# Side-chain replacements in a minibinder for sorting nexin-3

The target is fungal sorting nexin-3.

Target sequence: MSGKREFKSFGSTEETMFSQHHKIPSTSEMYAEPENFLEIEVRNPKTHVPNGVDQRGMYTDYEIICRTNLPNFHKRASRVRRRYSDFEFFRKCLLKEISMLNNPRVVVPHLPGKIYLSNRFSDEVIEERRQGLNRWMQIVAGHPLLQSGSKTLIRFIEDDKFVG

Starting binder sequence: GPDLEEIAEKVIEFIEALEENGYNKEFVRRLREAIENGDKEEIEALLEEYLPDDAGLVIDYLDFDRISEEEFDEVARLFREAQ

Predicted complex (target, then binder):
């Protein structure tokens, strides 16, 4: 009846990824109640060249990976791709949503705002923006009032396409 | 009020930076012309077409969303004088 290891033999990408990142809990951790969590990361930048026109229409998007046990979220694990303009629109939608909340202490930081004209598709420039978006996303998605009350946040990290 | 001469200077410097970094010549030509004509809609369309990840940042940096139509026309005039 030690079939717990059989679960690890399943090749699903999602389950394999969870297995690779989890440590074996101690005995006391095995019997503790799970605490609420949300883990989020902006990673895996990818630059796209639509129709082969390298200056026109070139853009970079980023993978947002989220794992959570919070009851408001519909997916325990999500993976979406978002580009910088999606983050801009998301921030605008968040600010509008927050204006309707009864707690004005929610502050949404500015997105990373550095403009890159030189080498803007170089690995170094893309990585600097990814790090800024990652920090920004962790602040926003880590905010307890947004976690409990923002439908916009849930849509941004779960929906295939973010439309507001 | 906003310092319109400073804004025009930022616009000039932005165009020069595009040229110095080898951006598409047609883009720069059309952008310069749209600025000279005070054509905000064309400027926004060009930025979205050629710098889609950065269009909003450029508009914010140049203060184009924070000035009136009359103030934008004055920026265009100052830009033309500097050409």
């Amino acid at each position: 009846m030690s079939g717990k290891r059989e679960f690890k033999s399943f090749g699903s990408t999602e389950e394999t990824m969870f297995s690779q990142h989890h440590k074996i809990p101690s005995t006391s951790e095995m019997y503790a109640e799970p605490e609420n969590f949300l883990e989020i990361e902006v990673r895996n930048p990818k630059t796209h060249v639509p129709n082969g026109v390298d200056q026109r229409g070139m853009y970079t998007d980023y993978e947002i990976i989220c794992r959570t046990n919070l009851p408001n979220f519909h997916k325990r694990a999500s993976r979406v791709r978002r580009r910088y303009s999606d983050f801009e629109f998301f921030r605008k939608c968040l600010l509008k949503e927050i204006s309707m909340l009864n707690n004005p202490r929610v502050v949404v930081p500015h997105l990373p705002g550095k403009i890159y004209l030189s080498n803007r598709f170089s690995d170094e420039v893309i990585e600097e923006r990814r790090q800024g978006l990652n920090r920004w996303m962790q602040i926003v998605a880590g905010h307890p009032l947004l976690q409990s009350g923002s439908k916009t946040l849930i849509r941004f990290i779960e929906d295939d396409k973010f439309v507001g | 009020g906003p310092d319109l001469e400073e804004i025009a200077e930022k616009v000039i410097e932005f165009i020069e930076a595009l040229e110095e970094n080898g951006y598409n010549k047609e883009f720069v030509r059309r952008l310069r012309e749209a600025i000279e004509n005070g054509d905000k809609e064309e400027i926004e369309a060009l930025l979205e077409e050629y710098l889609p990840d950065d269009a909003g940042l450029v508009i914010d940096y140049l203060d184009f969303d924070r000035i009136s139509e009359e103030e934008f026309d004055e920026v265009a005039r100052l830009f033309r004088e500097a050409q």

All structures and outcomes below are computed predictions, and none has been tested by experiment.

## Trial 1: Ala17 to Glu

After binder Ala17 is replaced by Glu, the predicted affinity is about the same. In helix 1, alanine only grazes target Leu117, whereas the longer glutamate rests against it, with no evident benefit. The starting design remains the parent sequence, the best so far and the basis for the next trial.

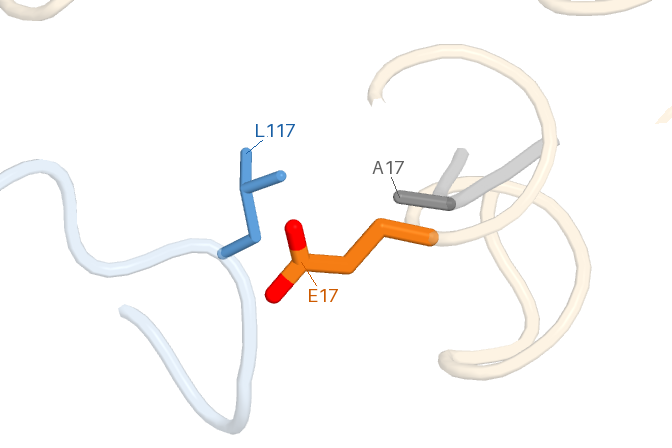
Ala17 to Glu beside target Leu117, with the old side chain gray, the new one orange and the target blue. The close-ups each come from a single predicted structure, whose polar contacts are dashed; the description keeps to bonds found in a majority of the models.

## Trial 2: Pro52 to Ile

When Pro52 to Ile is applied, binding is expected to weaken greatly. This binder loop residue lightly touches target Gly57, Met58 and Arg83, yet the variant cannot be placed reliably on the target. Proline restricts its backbone and may hold the loop in shape. The replacement is dropped.

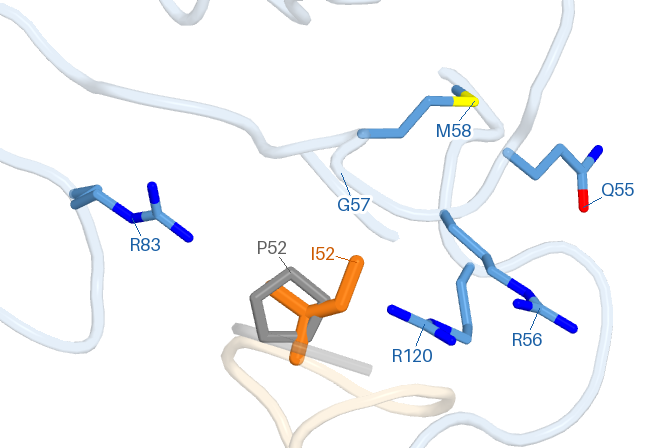
Pro52 to Ile, with target Gly57, Met58 and Arg83.

## Trial 3: Glu49 to Gly

Once Glu49 becomes Gly, the binder is predicted to grip far more loosely than the parent sequence does. From helix 3, Glu49 lies along target Arg56, forms a salt bridge with it and shares a backbone hydrogen bond with target Gly57. The variant has no dependable binding geometry, perhaps because glycine removes the charge pair and loosens the helix. Glu49 stays.

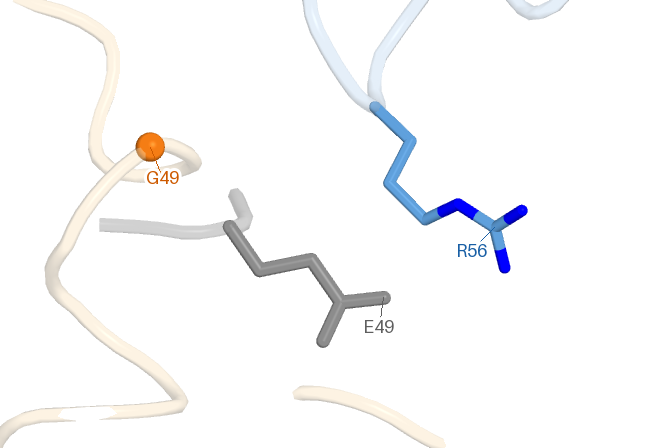
Glu49 to Gly, overlaid on the parent's pose beside target Arg56.

## Trial 4: Leu18 to Asp, Tyr23 to Trp, Asp53 to Thr, Val58 to Leu

After these replacements, the predicted affinity is much lower. In the parent sequence, Leu18 and Tyr23 cover target Leu117, and Val58 meets target Ile115. Binder loop residue Asp53 touches target Tyr59, hydrogen-bonds to the Thr60 backbone and pairs with Arg83. Losing that charge, or putting one beside Leu117, could explain the variant's uncertain placement. None is kept.

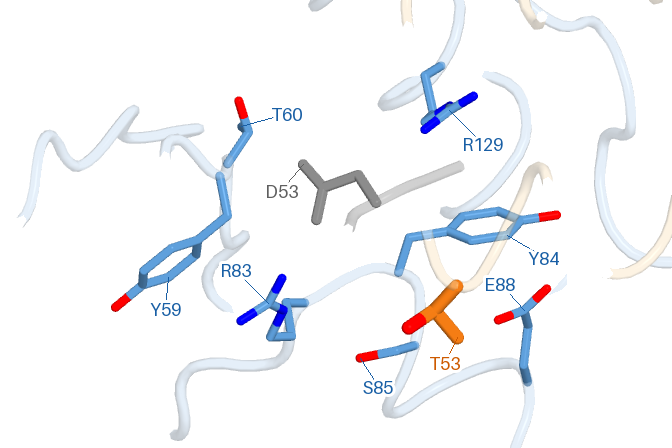
Asp53 to Thr, overlaid on the parent's pose near target Tyr59, Thr60 and Arg83.

## Trial 5: Tyr50 to Val, Asp53 to Tyr, Asp54 to Tyr, Leu57 to Glu

When this set is applied, modelled binding weakens sharply. Binder Tyr50 originally leans on target Arg56, while the aspartates pair with target Arg83, Arg120 and Arg129. Binder Leu57, in helix 4, nestles among target Tyr84, Gly113 and Ile115. With charged and nonpolar contacts altered together, no convincing complex emerges and no single cause can be assigned. The parent sequence stands.

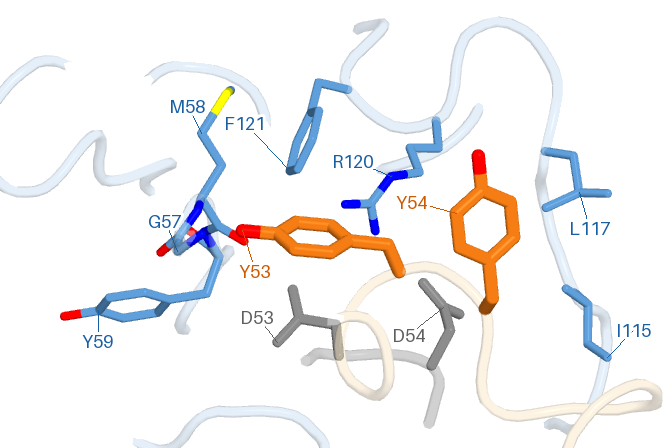
Asp53 to Tyr and Asp54 to Tyr, overlaid on the parent's pose near target Tyr59, Ile115 and Arg120.

## Trial 6: Phe14 to Arg, Asn21 to Leu, Tyr23 to Leu, Leu57 to Tyr

Once these replacements are made, the predicted grip is far looser. Binder Phe14, Asn21 and Tyr23 gather around target Leu117 and Ser118, with Tyr23 hydrogen-bonding to the Leu117 backbone. Leucine's side chain cannot make that bond, arginine brings charge to a nonpolar contact, and tyrosine adds bulk at position 57. Any might contribute, but the variant's placement is unresolved. It is discarded.

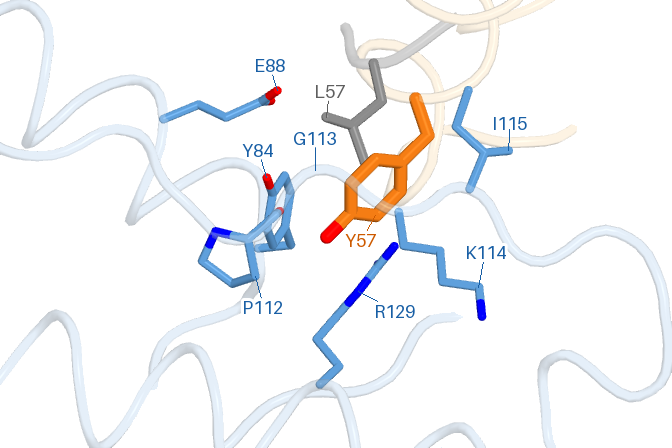
Leu57 to Tyr, overlaid on the parent's pose near target Tyr84, Gly113 and Ile115.

## Trial 7: Asn24 to Asp

After Asn24 becomes Asp, the predicted affinity is higher. Neither residue at this binder loop position keeps a steady contact with the target, so direct contacts do not explain the gain. Extra negative charge may suit the arginine-rich site from a distance. Asp24 enters the parent sequence.

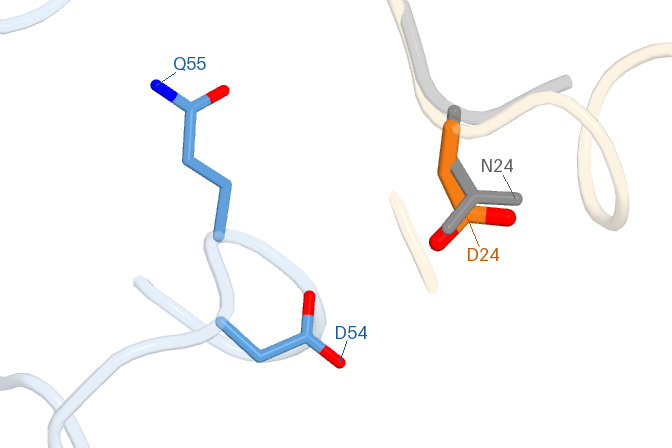
Asn24 to Asp, with the target's Asp54 and Gln55.

## Trial 8: Glu49 to Leu, Tyr50 to Asp, Asp53 to Tyr, Leu57 to Phe

When these replacements are applied, binding is expected to weaken greatly. Both binder side chains that hold target Arg56 change. Larger rings also replace Leu57 and Asp53, whose backbone in this parent hydrogen-bonds to target Arg129. No reliable arrangement results, plausibly because several anchors are disturbed at once. The set is dropped.

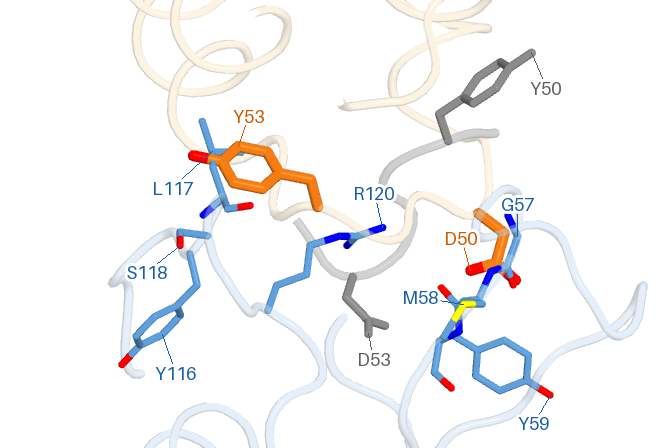
Asp53 to Tyr and Tyr50 to Asp, overlaid on the parent's pose near target Tyr59, Leu117 and Arg120.

## Trial 9: Ala17 to Glu

Once Ala17 to Glu is made alongside Asp24, the binder is predicted to grip more loosely than the parent sequence does. Glutamate again meets target Leu117, but binder Asp53 now leaves target Tyr59 and Thr60 for Tyr84 and Ser85. That shift may explain why a previously neutral replacement is now costly. It is not kept.

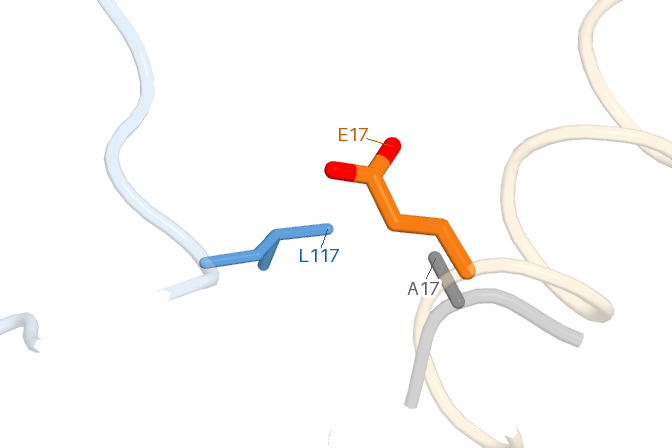
Ala17 to Glu beside target Leu117.

## Trial 10: Phe14 to Ile, Tyr50 to Trp, Asp54 to Glu, Val58 to Ile

After these replacements, the computed affinity is higher. Binder Glu54 keeps the salt bridge to target Arg129 and, being longer, reaches the target Tyr116 backbone with a hydrogen bond. Trp50 still lies against target Arg56, though its backbone bond to Arg120 is gone. Ile58 maintains contact with target Ile115, while Ile14 only skims Leu117. Each replacement preserves chemical character, and none can be credited alone. All are carried forward.

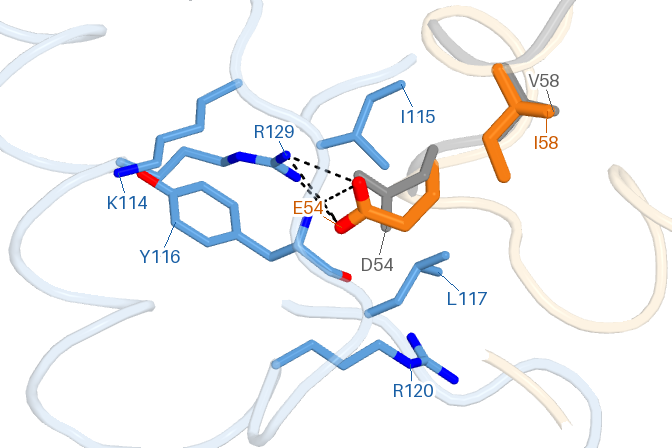
Asp54 to Glu and Val58 to Ile, with target Ile115, Tyr116 and Arg129.

## Trial 11: Tyr23 to His, Lys40 to Met, Glu54 to Asp

When this set is applied, modelled binding persists almost unchanged. Binder His23 retains the hydrogen bond to the target Leu117 backbone, and position 40 makes no lasting contact. Binder Asp54 bonds to target Tyr116 and Arg129 just as glutamate does, so the extra length is not essential here. The preserved bonds probably account for the tie, and the parent sequence stands.

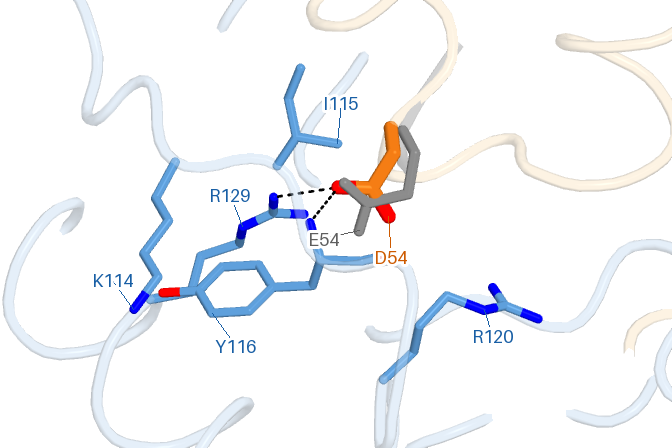
Glu54 to Asp, with target Tyr116 and Arg129.

## Trial 12: Val11 to Ser, Asn21 to Ser, Glu26 to Asp, Ala82 to Leu

Once these replacements are made, the predicted grip is looser. Of these binder positions, only 21 steadily touches the target, and serine there loses asparagine's hydrogen bond to target Ser118. That bond also disappears in trial 11 without evident cost, so effects on the binder's own helices may matter more. None is kept.

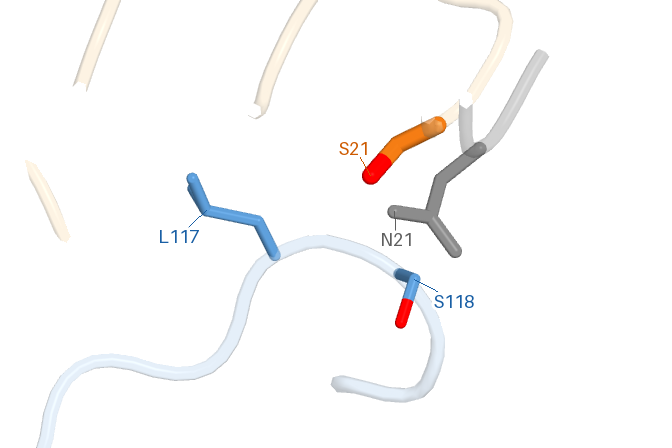
Asn21 to Ser, with target Leu117 and Ser118.

## Trial 13: Ile14 to Val, Tyr23 to Ser, Asp53 to Glu

After these replacements, the predicted affinity is far lower. Binder Ile14 has little contact to lose, but Tyr23 both touches and hydrogen-bonds to target Leu117 and Arg120, probably beyond serine's reach. Glu53 keeps its charge yet may fit poorly beside target Thr60. The variant has no well-defined placement to test these ideas, and it is discarded.

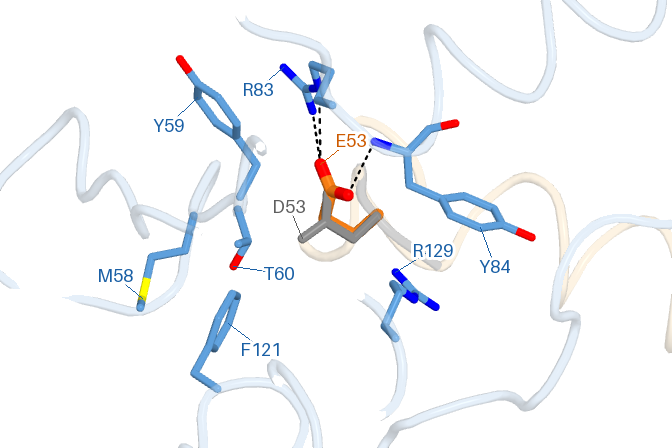
Asp53 to Glu, with target Tyr59, Thr60 and Arg129.

## Trial 14: Ala17 to Tyr, Glu49 to Asn, Asp53 to Phe, Glu54 to Val

When this set is applied, binding is expected to weaken severely. Besides enlarging position 17 near target Leu117, it removes the acidic groups that engage target Arg56, Thr60 and Arg129. Their combined loss may be why no trustworthy complex is found. The parent sequence is retained.

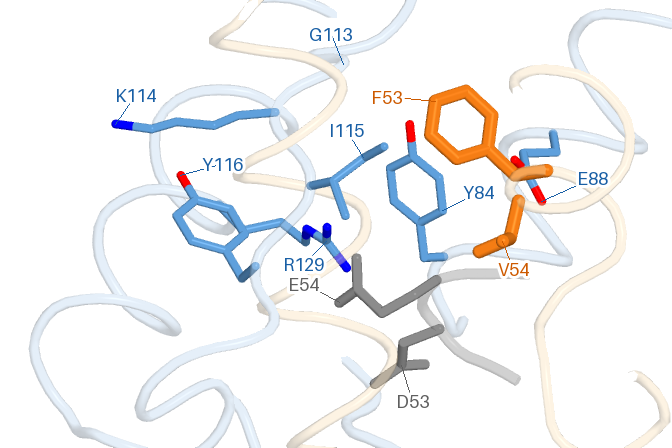
Asp53 to Phe and Glu54 to Val, overlaid on the parent's pose near target Tyr84, Tyr116 and Arg129.

## Trial 15: Gly22 to Leu, Trp50 to Tyr, Leu57 to Tyr, Tyr61 to His

Once these replacements are made, the binder is predicted to grip far more loosely. In helix 4, Tyr57 gains hydrogen bonds to target Tyr84 and the Pro112 backbone, and His61 stays against target Ile115. Loop position 22 still makes no steady contact. However, binder residues 49 and 50 no longer rest on target Arg56, and Tyr23 loses its packing with target Leu117. Local gains apparently come at the expense of the wider fit. The set is dropped.

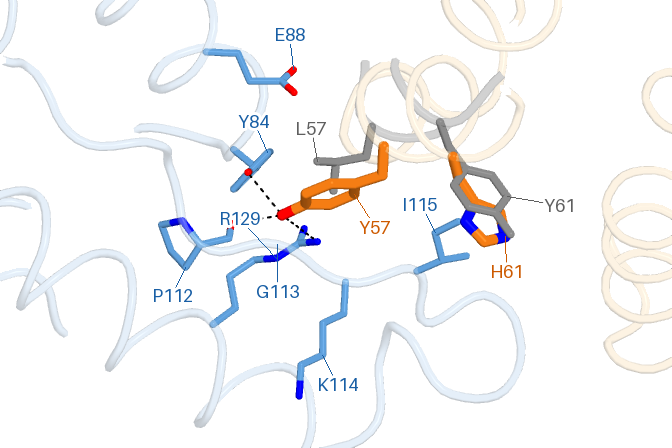
Leu57 to Tyr and Tyr61 to His, with target Tyr84, Pro112 and Ile115.

## Trial 16: Ala17 to Glu, Tyr23 to His, Glu54 to Tyr

After these replacements, the predicted affinity is higher. Binder Tyr54 gives up glutamate's polar bonds and spreads its ring against target Ile115, Tyr116, Arg120 and Arg129. His23 keeps its bond to the backbone of target Leu117, a residue Glu17 only brushes. Tyr54 is a plausible source of the gain, since the other replacements appear earlier without improvement, but no variant isolates it. Its presence in trial 5 suggests that any benefit needs the neighbouring anchors intact. All three are kept.

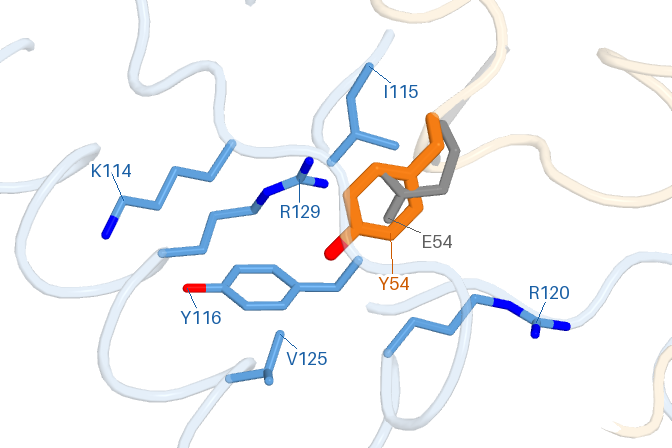
Glu54 to Tyr, with target Ile115, Tyr116, Arg120 and Arg129.

## The final design

Trial 16 yields the best design, predicted to bind far better than the start. It carries Phe14 to Ile, Ala17 to Glu, Tyr23 to His, Asn24 to Asp, Tyr50 to Trp, Asp54 to Tyr and Val58 to Ile.

Final binder sequence: GPDLEEIAEKVIEIIEELEENGHDKEFVRRLREAIENGDKEEIEALLEEWLPDYAGLIIDYLDFDRISEEEFDEVARLFREAQ

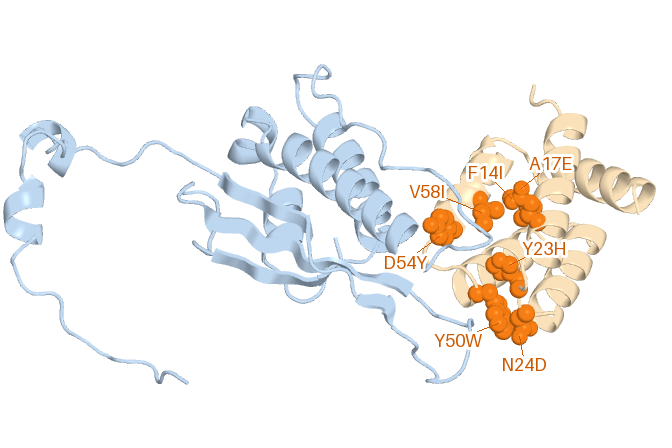
The final complex, with the target pale blue, the binder pale orange and side chains that differ from the start as orange spheres.

## What this target wants from a binder

The predictions favor nonpolar cover for the target's hydrophobic loop residues: binder Leu57, Ile58 and Tyr61 around Ile115, and binder Leu18 against Leu117. Position 23 suits Tyr or His, either of which can hydrogen-bond to the target Leu117 backbone.

Toward the target's arginines, they favor Glu49 and an aromatic residue at 50 against Arg56, followed by a loop holding Pro52 and Asp53. Binder position 54 accepts an acid or, in the best design, tyrosine. Aspartate is preferred to asparagine at 24, despite making no steady contact.

The predictions most directly disfavor Gly at 49 and Ile at 52. Every variant replacing Asp53 or Leu57 also fares far worse, although always with other replacements present, so both are best left in place.